Shaping a minibinder against a DUF5615 domain

The surface this binder covers is a stretch of beta strand with helices on one flank and a loop at either end. It mixes exposed backbone with hydrophobic, polar and charged side chains, and belongs to a DUF5615 domain-containing protein from Bacteroidota.

Target sequence: MRLLFDQNISFRVVKQLRATLPEVVGVRECGLLNADDFQIWEYARQNNYTVVSFDKDIPDIGSVRGFPPKIIWLRTGNLSNQSIISLFKNHFEQFAAFIANERKGCLMIFPASALDNQITEE

The 69-residue minibinder starts as: MVELFRDKKGRIYLLIRNKQGGSPKAYLDKEKEPYVDEIIRKVESIIENDGLLIFAFDKETGEIFLAIN

Here is the predicted structure of the unmutated complex.
């Protein structure tokens, strides 16, 4: 499972996840620390990564320019490092199935308590 | 609260509600439609336990699908 975590996700999360998911990387490791969202998106496209992001800007690029790269969009608000790690461990099979599916371009993750009108914006 | 509907073409979708609002039409993958009762129970459990709901965006149609095992 090849994941590229954007600059809003701690390198400590990336390092810890790599123990079980050896192909995950962050922007720091790819020389993208100062890159804009399009540069991150383009790097993921060229190198066959799925982008993990909290903000909508990378999903917006995907909606205009197409998929791949696939996008996992965390619409959770801020999560602790441990919560992000647990998310990818507990939902590994769902993420793997999404990445393998040729029809699905973006995965959106919501707390059940956060269901509202904003789900439909994307 | 999970409600089951069919669109004009007979496809199953769910509306998922909490205290503050609801989801859009959340379609099921075709192969999962026979298991809808089981899926509804899983979604109700996720809501009850304040868990995470996961949706997938279909890149060709723009439709939202429920991503559940």
């Amino acid at each position: 499972m090849r994941l590229l975590f954007d600059q809003n996700i701690s390198f400590r999360v990336v390092k810890q996840l790599r123990a079980t998911l050896p192909e995950v990387v962050g922007v720091r490791e790819c020389g993208l620390l100062n890159a804009d969202d399009f540069q991150i998106w383009e790097y993921a496209r060229q190198n066959n990564y799925t982008v993990v992001s909290f903000d909508k800007d990378i999903p917006d690029i995907g909606s205009v320019r197409g998929f791949p790269p696939k996008i996992i969009w965390l619409r959770t608000g801020n999560l602790s490092n441990q919560s992000i790690i647990s998310l990818f461990k507990n939902h590994f099979e769902q993420f793997a199935a999404f990445i393998a599916n040729e029809r699905k371009g973006c995965l959106m993750i919501f707390p059940a308590s956060a269901l509202d009108n904003q789900i439909t914006e994307e | 609260m999970v409600e089951l509907f069919r669109d004009k073409k007979g496809r199953i979708y769910l509306l998922i509600r909490n205290k503050q609002g609801g989801s859009p039409k959340a379609y099921l993958d075709k192969e999962k439609e026979p298991y809808v009762d089981e899926i509804i129970r899983k979604v109700e459990s996720i809501i009850e336990n304040d868990g995470l709901l996961i949706f997938a965006f279909d890149k060709e149609t723009g439709e939202i699908f429920l991503a559940i095992n």

The binder's fourth strand pairs with the target's strand through backbone hydrogen bonds, with its fifth strand and several loops alongside. All structures and changes in binding described here are computed predictions, not laboratory measurements. Each design makes one or more swaps in the binder and is compared with the running best, initially the starting sequence.

What does p.Ile54Leu do in the pairing strand, where binder Ile54 rests against target His91, Leu107 and Ile109?

Prediction: Predicted binding is stronger, and this becomes the running best. Leucine keeps those partners and adds target Gln94. Branching farther from the backbone probably helps it fit between the target's strand and helix.

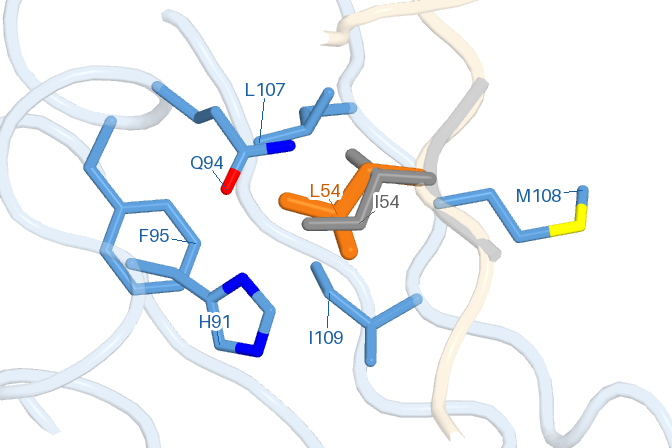
The p.Ile54Leu swap, with the old side chain in gray, the new one in orange and target residues, including His91, Gln94, Leu107 and Ile109, in blue. Here and below, any dashes link polar atoms that lie close in one sampled model; some don't hold up in repeat predictions, and the text doesn't count them.

How does p.Gly51Ala/p.Ala67Lys fare? In the binder's loops, Gly51 shares a backbone hydrogen bond with target Ala112, and Ala67 grazes target Gln94 and Leu107.

Prediction: Predicted affinity falls sharply. Ala51 keeps its bond, while Lys67 gains a backbone hydrogen bond to target Gln94 but sits near the like charge of target Lys104. Repulsion, lost glycine flexibility or both could be responsible.

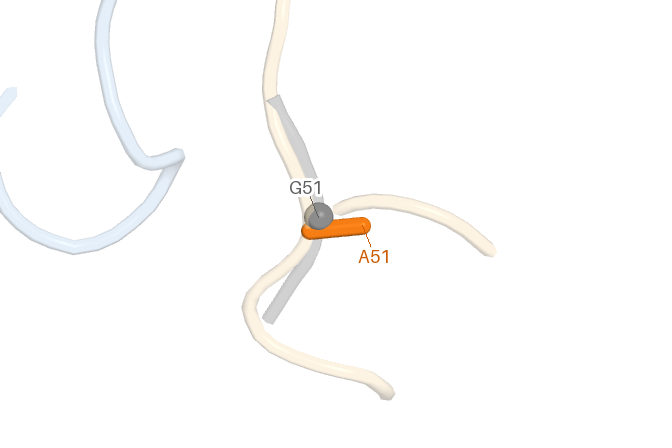
The p.Gly51Ala swap, with no target residue near enough to draw.

What about p.Phe65Gly/p.Ile68Ser? Binder Phe65, in the fifth strand, leans on target Lys104, and binder Ile68 just brushes target Gln94.

Prediction: The design is a poorer predicted binder. Neither new residue holds a steady contact with the target. Glycine gives up the ring's packing and may loosen the strand, though the serine could contribute too.

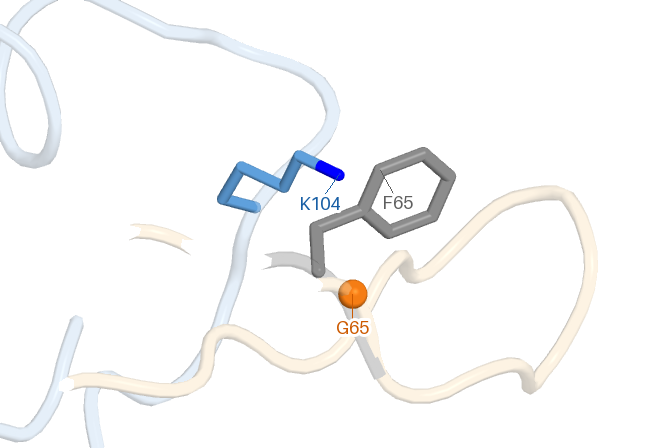
The p.Phe65Gly swap beside target Lys104.

What happens with p.Asn18Ile/p.Ala67His? Binder loop residue Asn18 hydrogen bonds to the backbone of target Ala112 and Ser113 and touches target Leu115. Binder Ala67 hardly reaches target Gln94 and Leu107.

Prediction: Predicted affinity rises, and both swaps are carried forward. Ile18 keeps only the contact with target Leu115. His67 hydrogen bonds to the backbone of target Gln94 and nestles against that residue and target Ala97, Phe98 and Leu107. Filling this patch is a plausible source of the gain, although this design cannot separate the swaps.

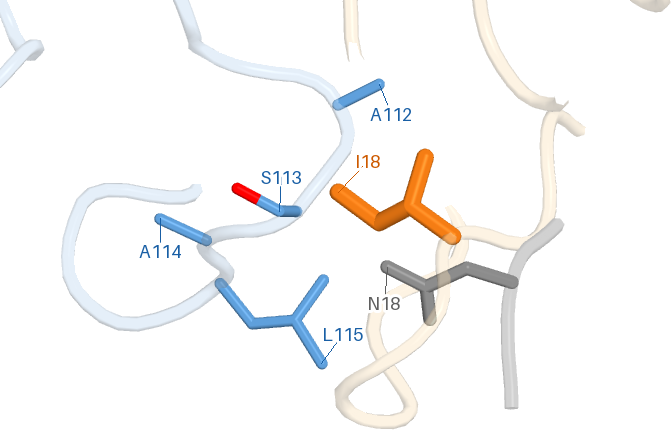
The p.Asn18Ile swap with target Ala112, Ser113, Ala114 and Leu115.

Where does p.Gln20Phe/p.His67Phe lead? Binder loop residue Gln20 hydrogen bonds to the backbone of target Ser113, while His67 occupies the patch just described.

Prediction: Predicted binding is reduced. Phe20 only skims target Arg75. Phe67 still meets target Ala97, Phe98 and Leu107, but its ring cannot hydrogen bond to target Gln94. Losing the polar contact at either site may explain the decline.

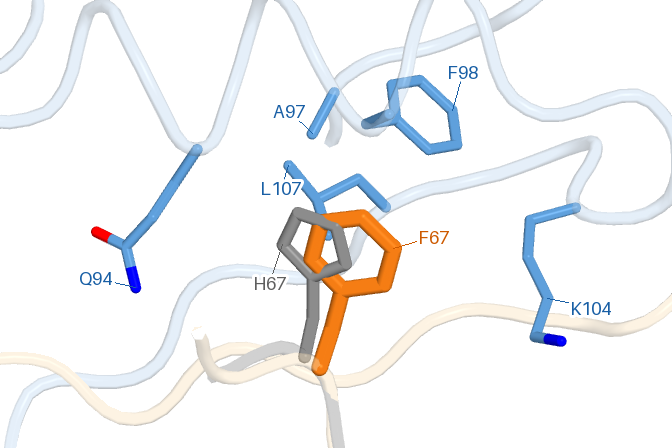
The p.His67Phe swap with target Gln94, Ala97, Phe98, Lys104 and Leu107.

What is the effect of p.Asp50Leu/p.Ile68Val? Both binder loop residues make only glancing contact, Asp50 with target Ala112 and Ser113, and Ile68 with target Gln94.

Prediction: Predicted binding is much weaker, and the binder can no longer be placed reliably on the target. The light contacts of the old residues do not explain so large a change.

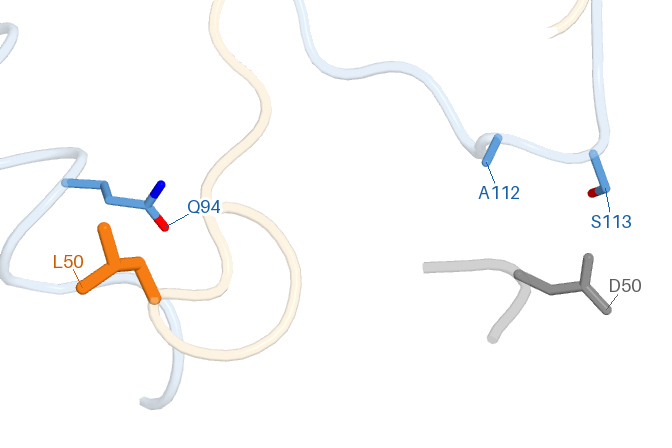
The p.Asp50Leu swap laid onto the earlier pose, with target Gln94, Ala112 and Ser113.

What follows from p.Asp29Arg, in a binder loop where Asp29 forms a salt bridge with target Lys104?

Prediction: This is a far poorer predicted binder, with no dependable bound arrangement. Reversing the charge likely turns attraction into repulsion beside the target's positive Arg103 and Lys104.

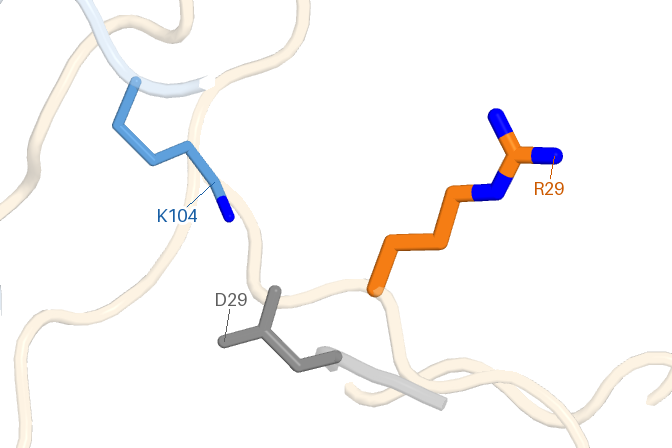
The p.Asp29Arg swap laid onto the earlier pose, with target Lys104.

How does the interface respond to p.Asp50Glu/p.Phe55Ala? Binder Asp50 lies at the fringe of target Ala112 and Ser113. Binder Phe55 pairs its backbone with target Met108 and sets its ring against target Phe110.

Prediction: Predicted affinity falls steeply, and the binder's placement becomes uncertain. Alanine can still make backbone bonds, so lost aromatic packing is a reasonable suspect. However, both designs that alter Asp50 fare badly, so that swap may matter as well.

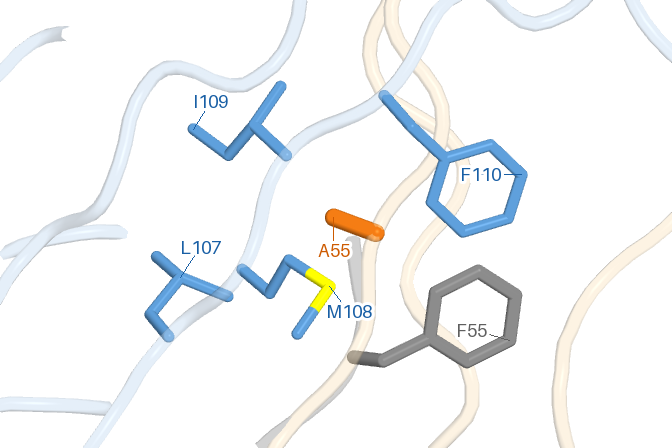
The p.Phe55Ala swap with target Leu107, Met108, Ile109 and Phe110.

What comes of p.Gln20Met/p.Leu52Ala? Binder Gln20 bonds to the backbone of target Ser113, and binder Leu52, at the start of the pairing strand, covers target Ile109 and Pro111.

Prediction: Predicted binding is greatly reduced. The binder shifts, Met20 finds no lasting partner, and Ala52 makes only faint contact with target Leu87, His91 and Ile109 through Pro111. Leucine's bulk probably helps seat the strand, though its loss is not tested alone.

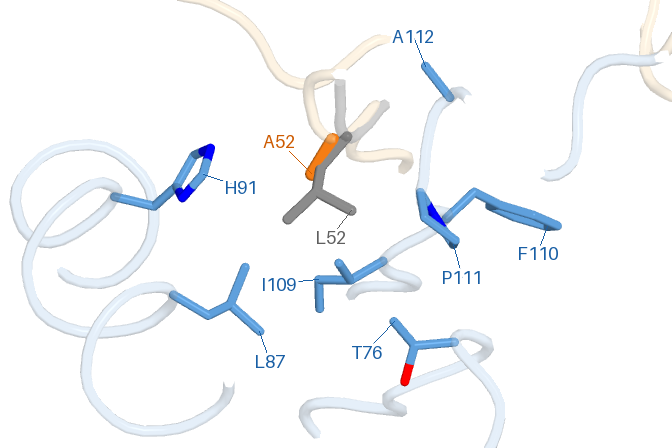
The p.Leu52Ala swap with target residues including Leu87, His91, Ile109 and Pro111.

What does p.Ala56Gly change, given that binder Ala56 touches target Lys104 from the pairing strand?

Prediction: Predicted binding is weaker. Gly56 scarcely meets target Lys104, Cys106 and Leu107. Even a methyl group seems to supply useful packing here, and glycine's flexibility may also unsettle the strand.

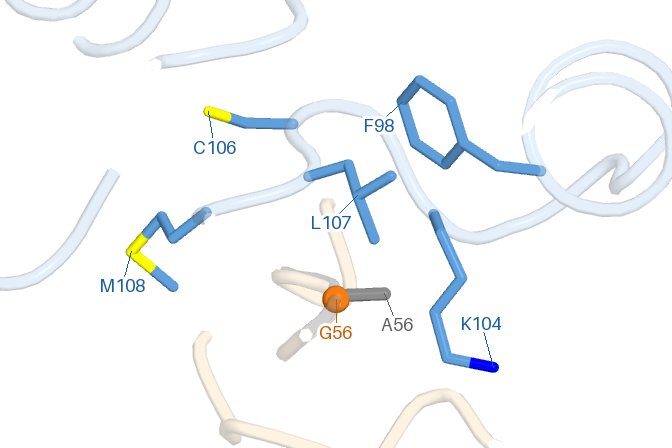
The p.Ala56Gly swap with target Phe98, Lys104, Cys106, Leu107 and Met108.

How does p.His67Asn compare? Binder His67 bonds to the backbone of target Gln94 and also lies against target Ala97, Phe98 and Leu107.

Prediction: Predicted affinity falls. Asn67 has a backbone hydrogen bond to target Gln94, but its packing shrinks to target Leu107 alone. A smaller polar side chain apparently cannot replace the ring's coverage of the helix.

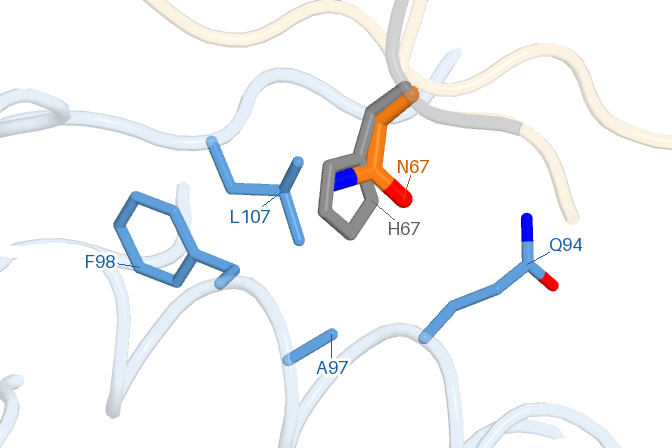
The p.His67Asn swap with target Gln94, Ala97, Phe98 and Leu107.

What about p.Gln20Asn, which shortens the binder side chain that hydrogen bonds to the backbone of target Ser113?

Prediction: Predicted binding is essentially unchanged, and the running best keeps Gln20. Asn20 loses the bond and merely brushes target Ala114, while binder Lys59 gains a bond to the backbone of target Glu102. The lost contact seems either minor or easily offset.

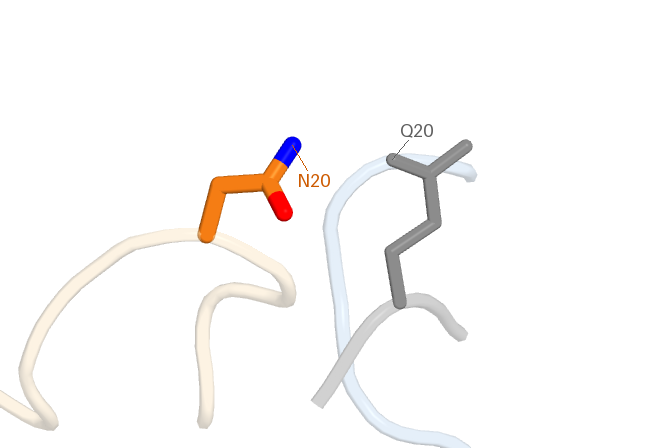
The p.Gln20Asn swap, with the old binder laid onto the new pose and no target residue near enough to draw.

How does p.Ser23Ile/p.Gly51Tyr turn out? Binder Ser23, in the third strand, has no regular target partner, while binder Gly51 pairs its backbone with target Ala112.

Prediction: Predicted binding is far weaker, and no trustworthy bound position emerges. Both replacements of Gly51 accompany large losses, suggesting that this loop needs glycine's small size or flexibility, although each comes with another swap.

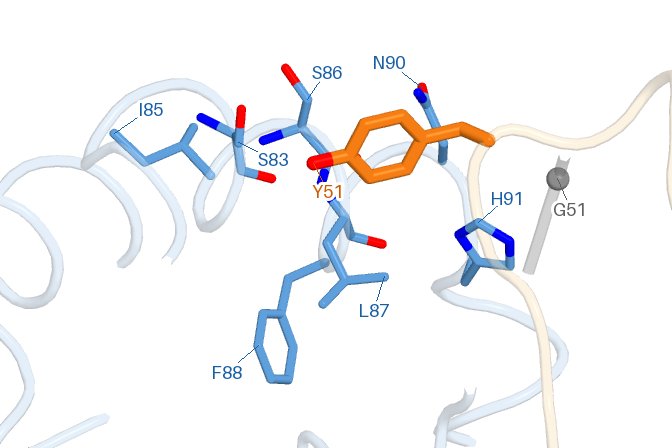
The p.Gly51Tyr swap laid onto the earlier pose, with target residues including Ser86, Leu87, Asn90 and His91.

What results from p.Pro24Met/p.Phe57Arg? In the running best, binder Pro24, in the third strand, makes no steady target contact. Binder Phe57 touches target Phe67 and Cys106 and pairs its backbone with target Gly105 and Cys106.

Prediction: Predicted binding is improved, and both swaps join the running best. Met24 reaches target Phe110, while Arg57 keeps the backbone bonds without the ring's packing. Target Arg103 trades its salt bridge with binder Asp58 for one with binder Asp29. The new hydrophobic contact, or relieving a strand of proline, may help, but neither swap can be credited alone.

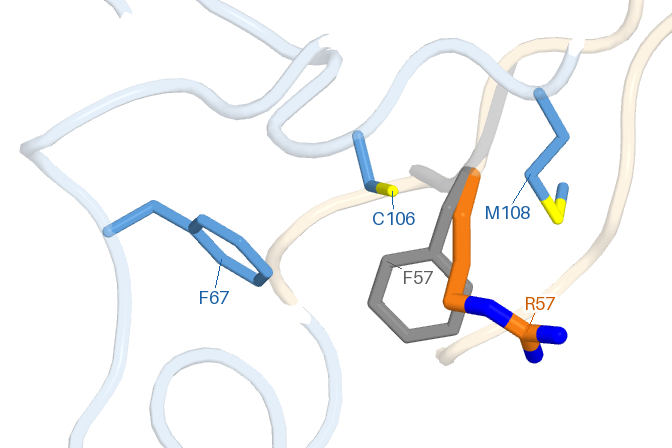
The p.Phe57Arg swap with target Phe67, Cys106 and Met108.

What happens when p.His67Ala restores the starting residue where binder His67 contacts target Gln94, Ala97, Phe98 and Leu107?

Prediction: The result is a poorer predicted binder. Alanine loses the hydrogen bond and only grazes target Gln94 and Leu107. This lone swap shows that histidine itself contributes, probably by combining a ring with a hydrogen bond donor.

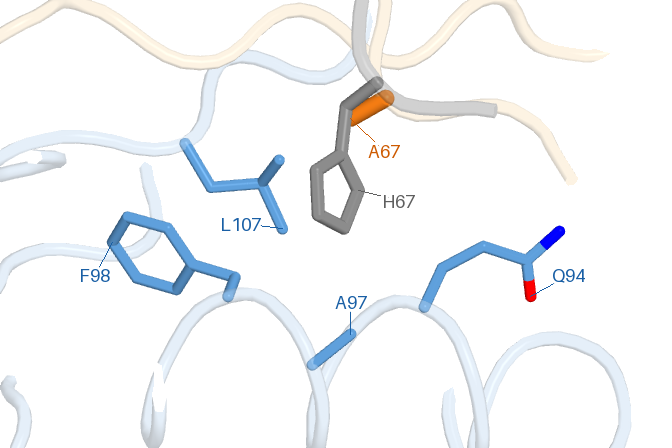
The p.His67Ala swap with target Gln94, Ala97, Phe98 and Leu107.

How does p.Ile47Met/p.Leu54Asn fare? Ile47, in the binder's helix, touches target Ala112, and binder Leu54 sits among target His91, Gln94, Leu107 and Ile109.

Prediction: Predicted binding is reduced. Met47 adds target Asn117, and Asn54 hydrogen bonds to target Gln94 but retains packing only with target Ile109. The salt bridge from binder Asp29 to target Arg103 also goes. The new hydrogen bond may not repay the lost hydrophobic packing.

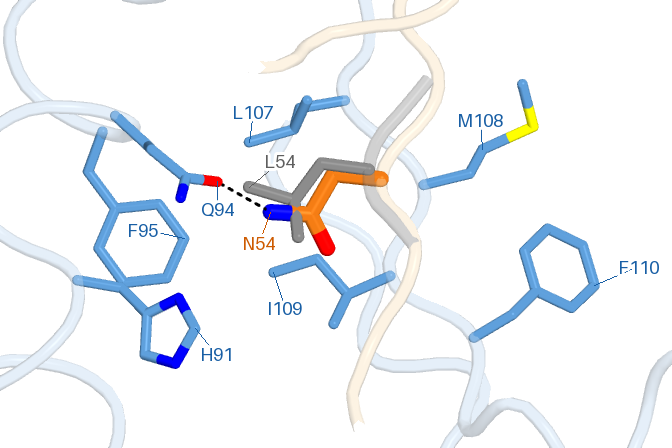
The p.Leu54Asn swap with target residues including His91, Gln94, Leu107 and Ile109.

What is the effect of p.Asp29Met/p.Leu54Ile? Binder Asp29 now forms salt bridges with target Arg103 and Lys104, while binder Leu54 meets target His91, Gln94, Leu107 and Ile109.

Prediction: Predicted affinity falls. Uncharged Met29 hardly touches target Lys104, and Ile54 lets go of target Gln94. Both losses plausibly count, in keeping with the earlier single swaps at these positions.

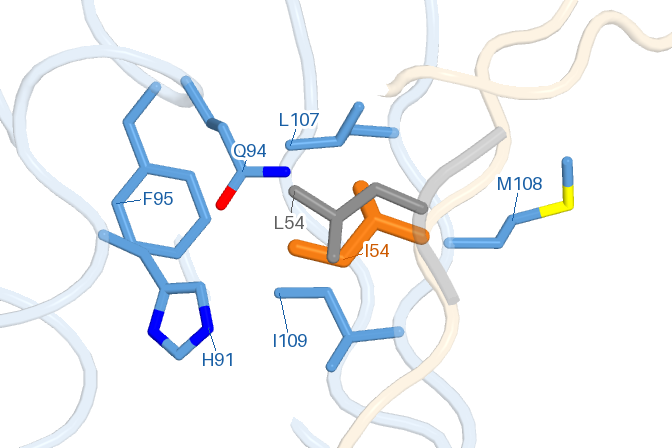
The p.Leu54Ile swap with target residues including His91, Gln94, Leu107 and Ile109.

Where does p.Ile18Leu/p.Leu54Asp lead? Binder Ile18 now only skims target Pro111, and binder Leu54 spans the gap from target His91 and Gln94 to target Leu107 and Ile109.

Prediction: Predicted binding is weaker. Leu18 settles against target Ala112 and Leu115. Asp54 hydrogen bonds to target His91 and still touches it and target Ile109, but loses target Gln94 and Leu107. Placing a charge in this largely hydrophobic site likely costs more than the added contacts return.

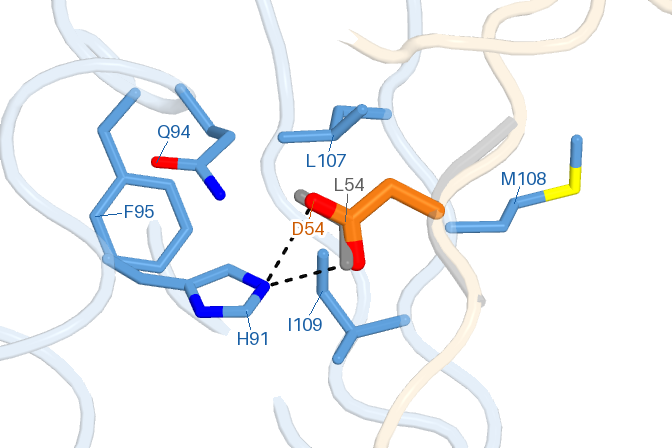
The p.Leu54Asp swap with target residues including His91, Gln94, Leu107 and Ile109.

What does p.Gln20Tyr/p.Asp58Glu do? Binder Gln20 now lightly touches target Ala114 and Leu115, and binder Asp58, at the end of the pairing strand, just reaches target Arg103 and Lys104.

Prediction: Predicted binding is about the same, so neither swap is kept. Tyr20 has no stable target contact. Glu58 rests against target Lys104, while binder Asp29 loses its salt bridge with target Arg103, so small gains and losses may cancel.

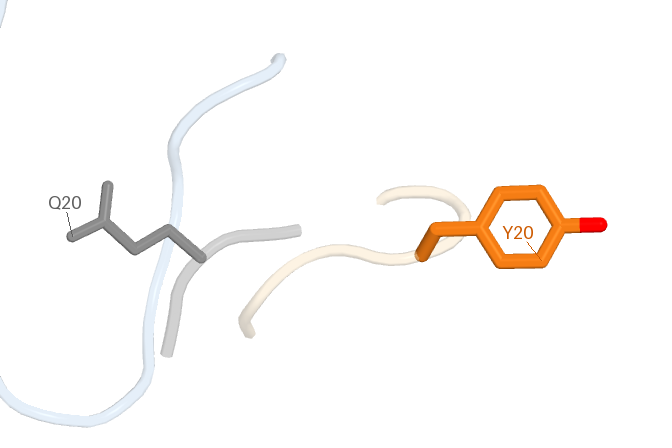
The p.Gln20Tyr swap, with the old binder laid onto the new pose and no target residue near enough to draw.

The best design overall carries p.Asn18Ile/p.Pro24Met/p.Ile54Leu/p.Phe57Arg/p.Ala67His. It is a far better predicted binder than the start, and its interface is modelled with confidence.

Final sequence: MVELFRDKKGRIYLLIRIKQGGSMKAYLDKEKEPYVDEIIRKVESIIENDGLLLFARDKETGEIFLHIN

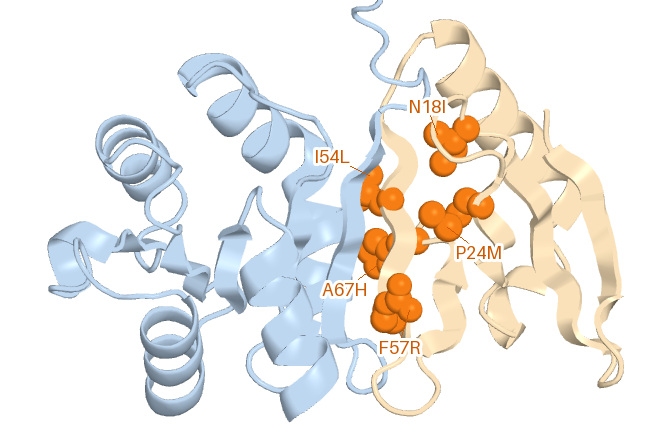
The whole final complex, with the target in pale blue, the binder in pale orange and side chains that differ from the start as orange spheres.

Against this target, the predictions favor a binder whose residues 51 to 57 pair with the target backbone between Gly105 and Ala112, supported by hydrophobic side chains. Leucine is the best residue tried at binder position 54, and alanine beats glycine at 56. Combined swaps also suggest keeping binder Gly51 and Leu52, with binder Phe55 and Met24 against target Phe110. Binder position 57 can keep its backbone bonds without an aromatic ring.

Beside the strand, the predictions favor histidine at binder position 67, where it both covers and hydrogen bonds to the target helix, and a negative charge at binder position 29, facing target Arg103 and Lys104. Binder positions 20 and 58 tolerate some variation. The changes to avoid are a positive charge close to target Lys104, a polar residue at binder position 54, and trimming the side chains that pack around the paired strands. Replacing binder Asp50 or Gly51 also looks risky, though neither is tested alone.